Designing a minibinder against a Pseudoruegeria acetyltransferase

The target is a putative acetyltransferase from Pseudoruegeria.

Target sequence: MTASSASSPPDGGIRPARPADAPRLQAIACRAIDHGYRRFLGNKAVDYYLESGASDREVARHIAHATVAEGEDGLLGFYVVLEDLLHLLIVDPPAQGRGVGAQLLRAAEAAIAAEGHARARLEIHAGNEAAQRFYARHGWQDAGFLADPDGLARRLRMEKHL

Starting binder: NEMSIEELLEILRDIMEDARELIEEEEEEEEEEEEEEESAAYEAYQAFQKLYNLLENAEGHMTPKEAMDFFEKKIQELFQF

The predicted pose of the binder on its target:
Amino acid sequence: MTASSASSPPDGGIRPARPADAPRLQAIACRAIDHGYRRFLGNKAVDYYLESGASDREVARHIAHATVAEGEDGLLGFYVVLEDLLHLLIVDPPAQGRGVGAQLLRAAEAAIAAEGHARARLEIHAGNEAAQRFYARHGWQDAGFLADPDGLARRLRMEKHL
Amino acid sequence: NEMSIEELLEILRDIMEDARELIEEEEEEEEEEEEEEESAAYEAYQAFQKLYNLLENAEGHMTPKEAMDFFEKKIQELFQF
Repeated sequence: MTASSASSPPDGGIRPARPADAPRLQAIACRAIDHGYRRFLGNKAVDYYLESGASDREVARHIAHATVAEGEDGLLGFYVVLEDLLHLLIVDPPAQGRGVGAQLLRAAEAAIAAEGHARARLEIHAGNEAAQRFYARHGWQDAGFLADPDGLARRLRMEKHL
Repeated sequence: NEMSIEELLEILRDIMEDARELIEEEEEEEEEEEEEEESAAYEAYQAFQKLYNLLENAEGHMTPKEAMDFFEKKIQELFQF
């Protein structure tokens, strides 16, 4: 009898997060922030956010609602959905460019639809053009900027009819 | 460890100085082509200025824990994915 593992990892395991996943998800988020935010928020802001534990607390706050993508060598990324809101979608930087983000996004859209929502929404920093392009490629549409009188920066709302 | 509002303001001053240097580097490279107020670095600096003003105005109206929670909540908005 031959081992079957050589022929077909499927699309990697999409599954609910477990409490034991927390350290790995927190590490993924830290790497993603470290890779993506220094060039427009500056090194001191990113250092503070990571070193203060604020990133870890944000992940911990939502882990009970997280879904992970698991590959052969570990966790590749995760999403958090709150009702019709795609709150977080994070791919480990070494796993980027391999379709993991698209896999997670399709799963998140399906989860929102399964809850009975006809429309999904998300909010991103207006300056995060890479994220805007990613969501636009997947059929999400620009829905304007959110008004927030106490908001620090403009946030773009994007929506998708499911 | 809890931090006082004054300590949070010191952190913000360091962050704002860092962001200002980023803006200045961009302007030296593109000195005739761009309007400054729409760059991502300029927007980040403006965001940190707003947070500084909010905390400064809250002095005397928040405990250190409330100020830390407020600071974290507002700065979290800048790290949305």

All the structures here are computed rather than measured, so every effect on binding is a prediction.

Round one changes the binder's Glu43 to Lys, Glu72 to Pro and Phe81 to Leu. This design is predicted to bind far worse, and the start remains the incumbent. It has no reliable bound pose, so we can only reason from the old contacts. Glu43, in the second helix, and Glu72, in the third, form salt bridges with target Arg154 and Arg57. Lysine reverses one charge, while proline removes the other and may distort its helix.

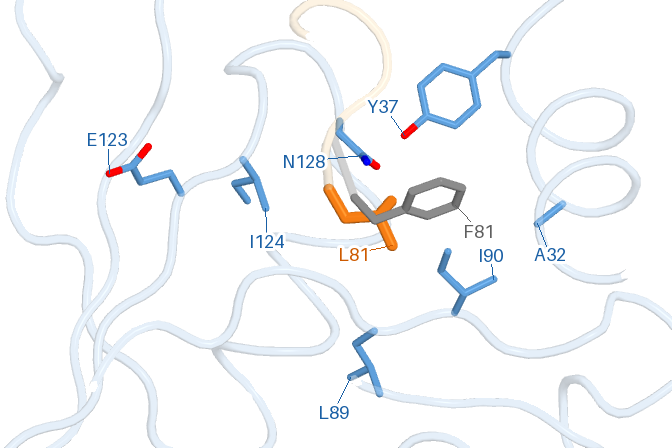
Phe81 to Leu near target Tyr37, Leu89 and Ile124, with the old side chain gray, the new one orange and target residues blue. Each close-up shows one of several predicted models, with close polar atoms joined by dashes; a bond that most other predictions lack is treated as absent in the text.

Round two tries Ala40 to Pro, Lys74 to Phe and Phe81 to Ala. Predicted binding is worse, and we keep the incumbent. Pro40 adds contact with target Gly127 and Glu129, and the terminal Ala81 hydrogen-bonds through its backbone to target His87 and Tyr135. In the third helix, however, Phe74 loses the lysine's hydrogen bond to the backbone of target Asp150, which may outweigh those gains.

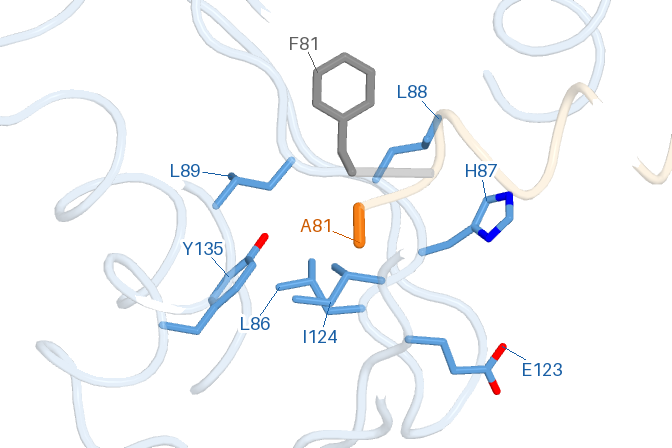
Phe81 to Ala, with target His87, Leu89 and Tyr135.

Round three takes Leu78 to Phe, Phe79 to Asn and Phe81 to Trp. The result is predicted to bind far worse and is dropped. No dependable pose emerges. In the incumbent, Leu78 touches target Leu41 and Leu152, and Phe79 nestles among target Ile33, Tyr37, Leu41 and Tyr49. A small polar asparagine probably suits that hydrophobic patch poorly, though two bulkier neighbors arrive with it.

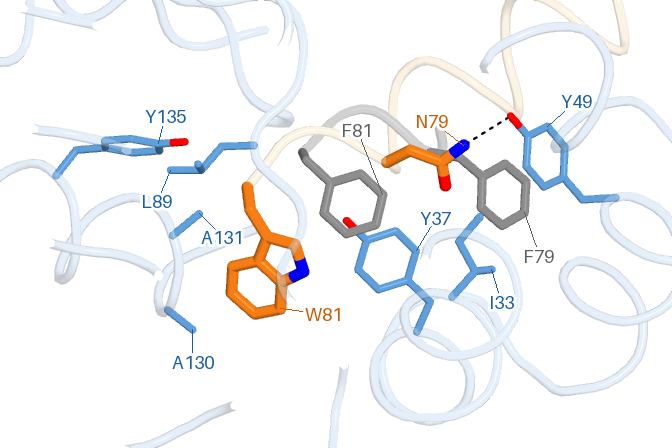
Phe81 to Trp and Phe79 to Asn, with target Ile33, Tyr37, Tyr49 and Tyr135.

In round four we have Leu22 to Tyr and Lys74 to Tyr. The design is expected to bind worse, so neither stays. Residue 22, in the first helix, trades target Phe40 for Arg39. Tyr74 hydrogen-bonds to target Asp150, but the binder's Ala47 and Leu51 lose touch with target Leu152. Weaker hydrophobic packing is a plausible cost.

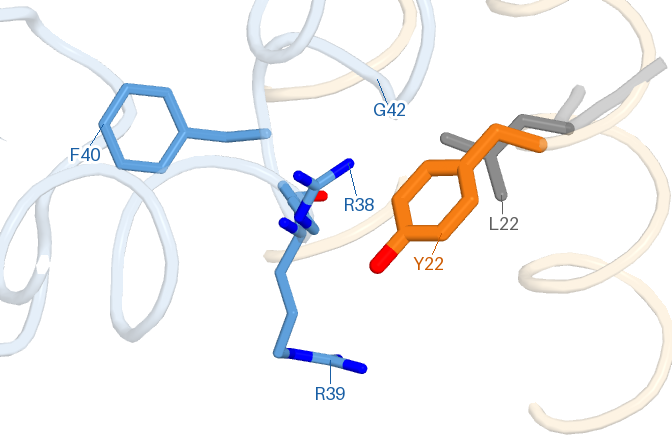
Leu22 to Tyr, beside target Arg39 and Phe40.

Round five brings Ile15 to Phe, Ala40 to Pro and Phe81 to Met. This version is predicted to bind better and becomes the incumbent. In the first helix, Phe15 keeps target Lys44 and Ala45 and extends to Tyr48. Where Phe81 only grazed the target, flexible Met81 settles against its Ala32, Ile33, Tyr37 and Ile90. Pro40 still meets target Phe40. The added packing probably helps, but we cannot divide the credit.

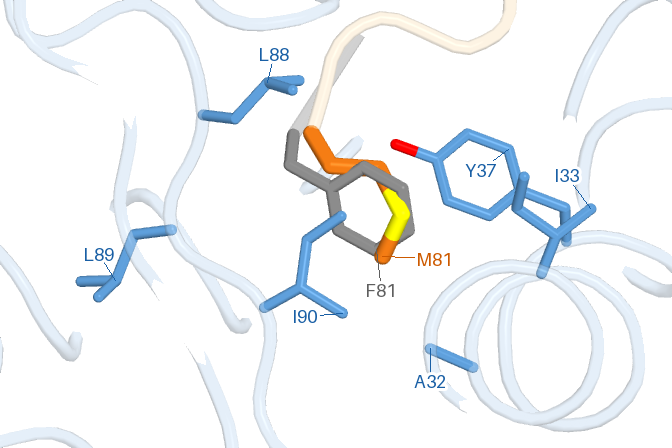
Phe81 to Met, with target Ala32, Ile33, Tyr37 and Ile90.

Round six changes Pro40 to Phe, Ala44 to Val and Met81 to Leu. Predicted binding is about the same, and the incumbent stands. The new ring at 40 adds target His125 and Gly127, Val44 keeps target Leu41, and Leu81 shifts toward target Phe40 and His125. Since leucine is tolerated here, it seems unlikely to explain round one by itself.

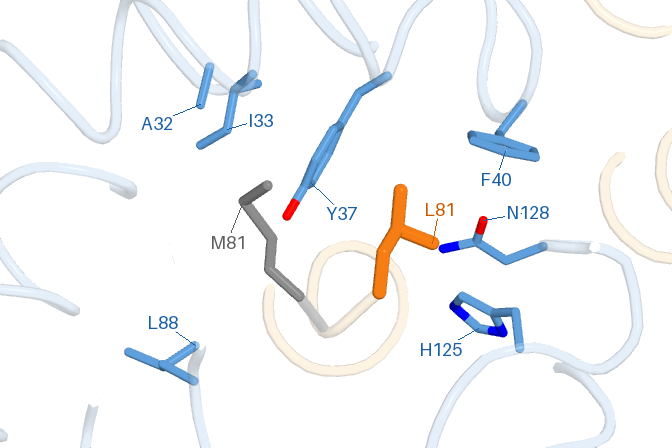
Met81 to Leu, with target Ile33, Tyr37, Phe40 and His125.

Round seven edits the second helix, Glu43 to His and Ala47 to Ser. The pair is predicted to bind better, and both carry forward. His43 gives up the salt bridge but lies against target Ala126, Gly127 and Arg154. Ser47 retains contact with target Leu152 while hydrogen-bonding to His125 and the backbone of Ala153. A small hydroxyl seems well suited to these polar partners, and the salt bridge appears dispensable.

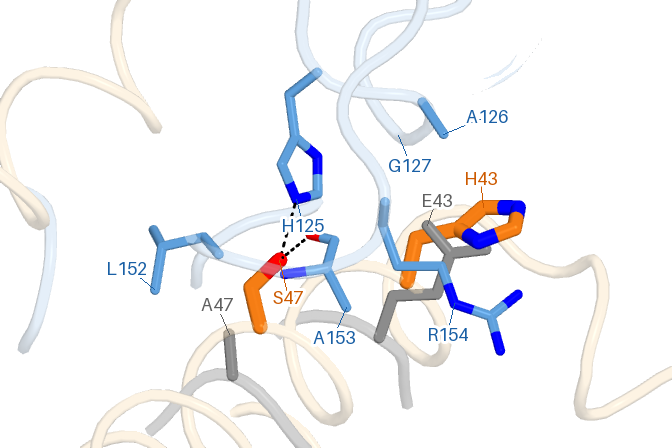
Glu43 to His and Ala47 to Ser, with target His125, Ala126, Ala153 and Arg154.

For round eight, the edits are Phe15 to Leu, Glu26 to Pro and Phe71 to Gln. Binding is predicted to be worse, and all are discarded. Leu15 no longer reaches target Tyr48, and Gln71, in the third helix, replaces ring packing on that tyrosine with a hydrogen bond. Tyr48 may prefer aromatic company, although proline could also disturb the first helix at 26, a position that hardly met the target.

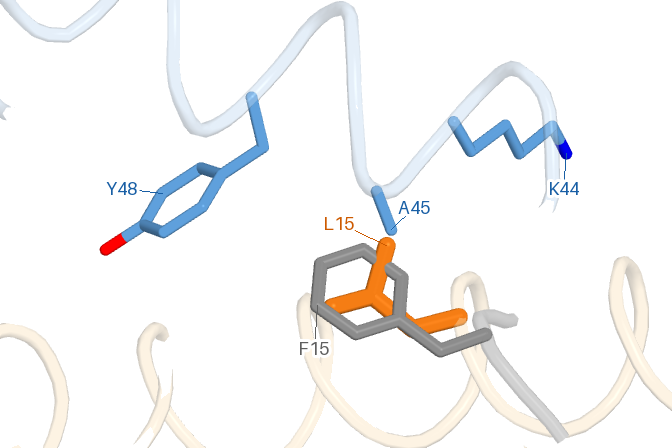
Phe15 to Leu, facing target Lys44, Ala45 and Tyr48.

Round nine makes Phe15 to Trp, Gln76 to Asn and Met81 to Ala. We get a design predicted to bind better, our new incumbent. Trp15 covers the same target residues as phenylalanine. In the third helix, Asn76 exchanges hydrogen bonds to target Ala54 and Arg61 for ones to Tyr49 and Glu58. Ala81 leaves methionine's hydrophobic site, keeps a hydrogen bond to target Tyr135, touches Leu122 and pairs backbone to backbone with His87. Its small size may let the tail approach that strand, though the same residue did not rescue round two.

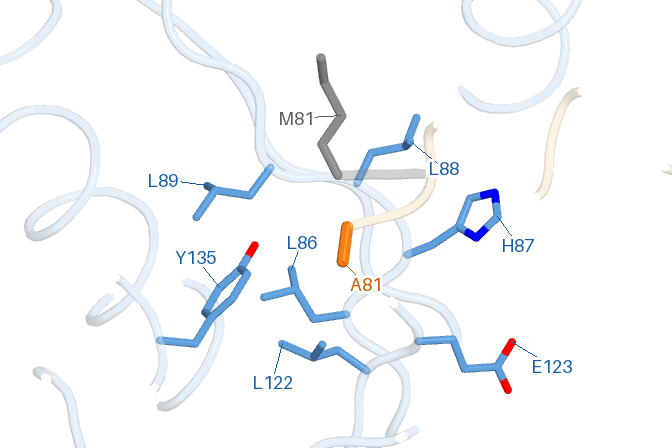
Met81 to Ala, with target His87, Leu122 and Tyr135.

Round ten tests Asp14 to Phe, Lys50 to Thr and Phe71 to Trp. The prediction shows little change in binding, so nothing is adopted. Phe14 makes fuller contact with target Lys44, and Trp71 adds a hydrogen bond to target Tyr48 while still lying against it. In the second helix, the shorter Thr50 loses lysine's hydrogen bonds to the backbone of target Pro149 and Gly151. Gains and losses may cancel.

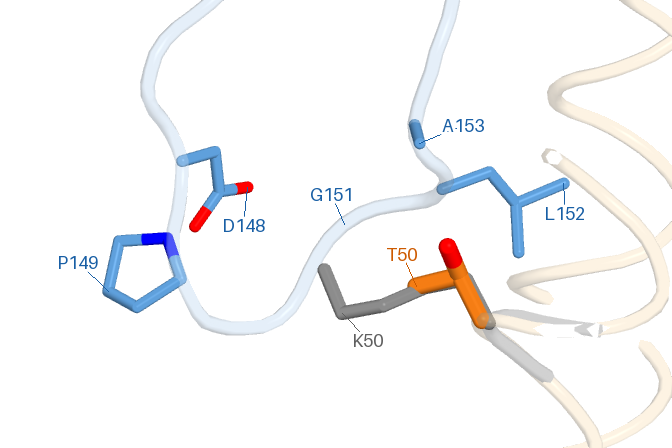
Lys50 to Thr, with target Pro149, Gly151, Leu152 and Ala153.

Round eleven combines Pro40 to Ala, Glu77 to Phe and Ala81 to Ser. It is predicted to bind worse, and the incumbent stays. Ala40 loses target Glu129. Phe77, in the third helix, forfeits a salt bridge with target Arg155 and a hydrogen bond to the Leu152 backbone. Ser81 bonds to target Leu89 instead of pairing with His87. Any of these could contribute.

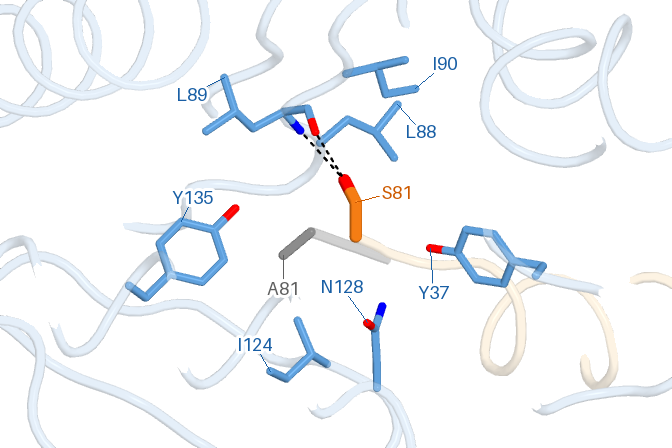
Ala81 to Ser, with target Tyr37, Leu89 and Tyr135.

In round twelve come Glu26 to Arg, Phe71 to Pro and Ile75 to Thr. Modelled binding is worse, so we set them aside. Neither Arg26 nor Pro71 holds a lasting contact, and Thr75 keeps target Tyr49 but loses Tyr48. Uncovering Tyr48 again looks costly, and proline may also strain the third helix.

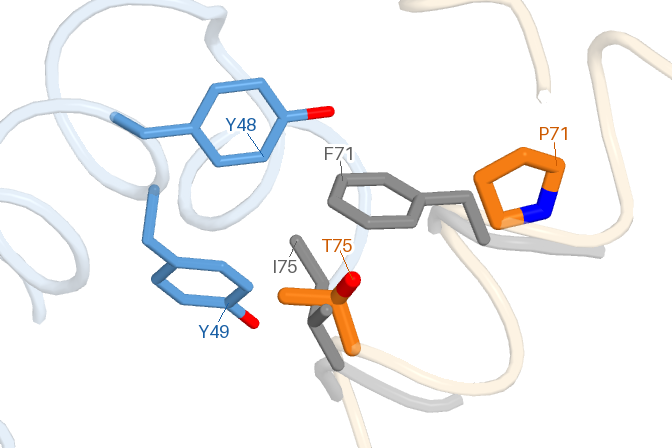
Ile75 to Thr and Phe71 to Pro, beside target Tyr48 and Tyr49.

Round thirteen pairs Trp15 to Phe with Glu77 to Lys. The design is expected to bind about as well as the incumbent, which we retain. Phe15 preserves tryptophan's partners. Position 77 sits between opposite target charges: glutamate bridges to Arg155 with Asp148 close by, and lysine bridges to Asp148 with Arg155 close by. Either charge gets an attraction and a repulsion, which may explain the tie.

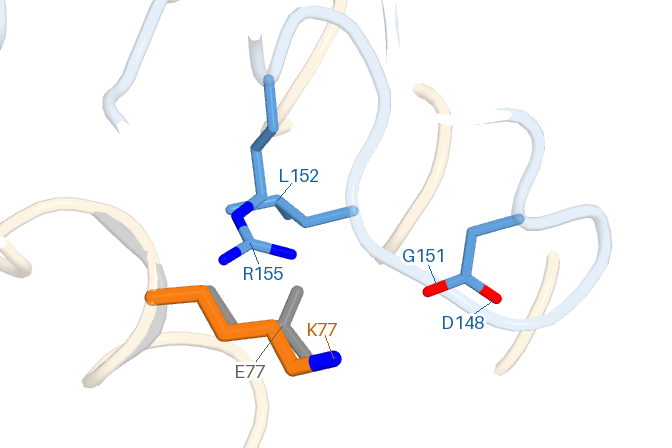
Glu77 to Lys, with target Asp148, Leu152 and Arg155.

Round fourteen introduces Trp15 to Phe, Lys50 to Arg and Leu51 to Met. Predicted binding is essentially unchanged, and so is the incumbent. Phe15 again keeps its partners, Arg50 reproduces the backbone hydrogen bonds to target Pro149 and Gly151, and Met51 takes over against target Leu152. Similar chemistry appears to do similar work.

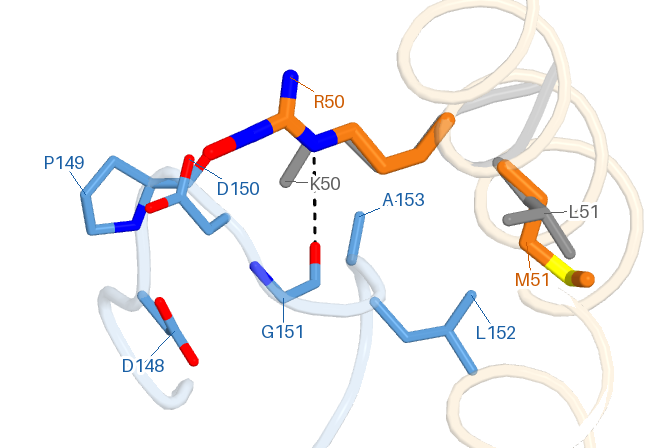
Lys50 to Arg and Leu51 to Met, with target Pro149, Gly151 and Leu152.

Round fifteen takes Leu22 to Ser, Ser47 to Val and Phe71 to Trp. This one is predicted to bind worse and is not kept. Ser22 lets go of target Phe40. Valine has no hydroxyl, and position 47 loses its hydrogen bonds to target His125 and Ala153. Trp71 behaves as in round ten, so suspicion falls on the other two edits.

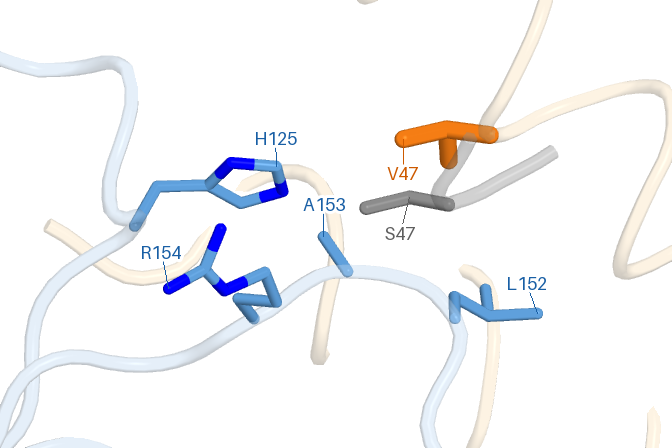
Ser47 to Val, with target His125, Leu152 and Ala153.

Round sixteen changes Asp18 to Glu, Leu51 to Met and Ile75 to Ser. Binding is predicted to stay about level, and the incumbent holds. In the first helix, the longer Glu18 keeps its hydrogen bond to the target Lys44 backbone and adds one to Asn43. Met51 still touches target Leu152. Ser75 loses target Tyr48, as threonine did, which suggests that this contact alone does not explain round twelve.

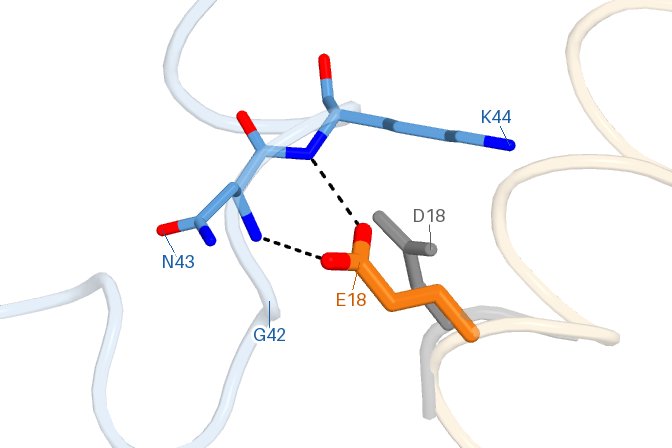
Asp18 to Glu, with target Gly42, Asn43 and Lys44.

The best design overall is the one from round nine, predicted to bind far better than the start. It carries Trp15, Pro40, His43, Ser47, Asn76 and Ala81.

Final binder: NEMSIEELLEILRDWMEDARELIEEEEEEEEEEEEEEESPAYHAYQSFQKLYNLLENAEGHMTPKEAMDFFEKKINELFQA

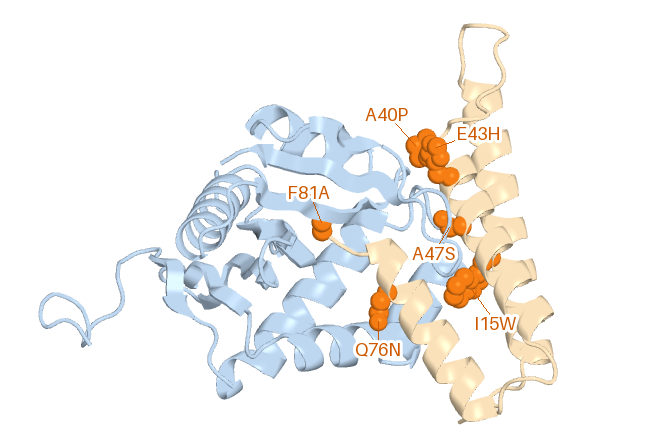
The whole final complex, with the target pale blue, the binder pale orange and side chains that differ from the start as orange spheres.

So what does this target want? Because edits always come in groups, each preference is an inference. The predictions favor aromatic rings at binder positions 15 and 71 around target Tyr48, and hydrophobic side chains such as Leu22, Leu78 and Phe79 against target Phe40, Leu41 and Tyr37, with leucine or methionine at 51 against target Leu152.

On the polar side, they favor His43 with a small hydroxyl at 47 near target His125, Lys74 reaching the target Asp150 backbone, and Asn76 between target Tyr49 and Glu58. Either charge serves at 77, and a small residue at 81 goes with backbone pairing to target His87. They argue against aromatics at 74, a polar residue at 79, and proline at 26, 71 or 72, although proline is accommodated at 40.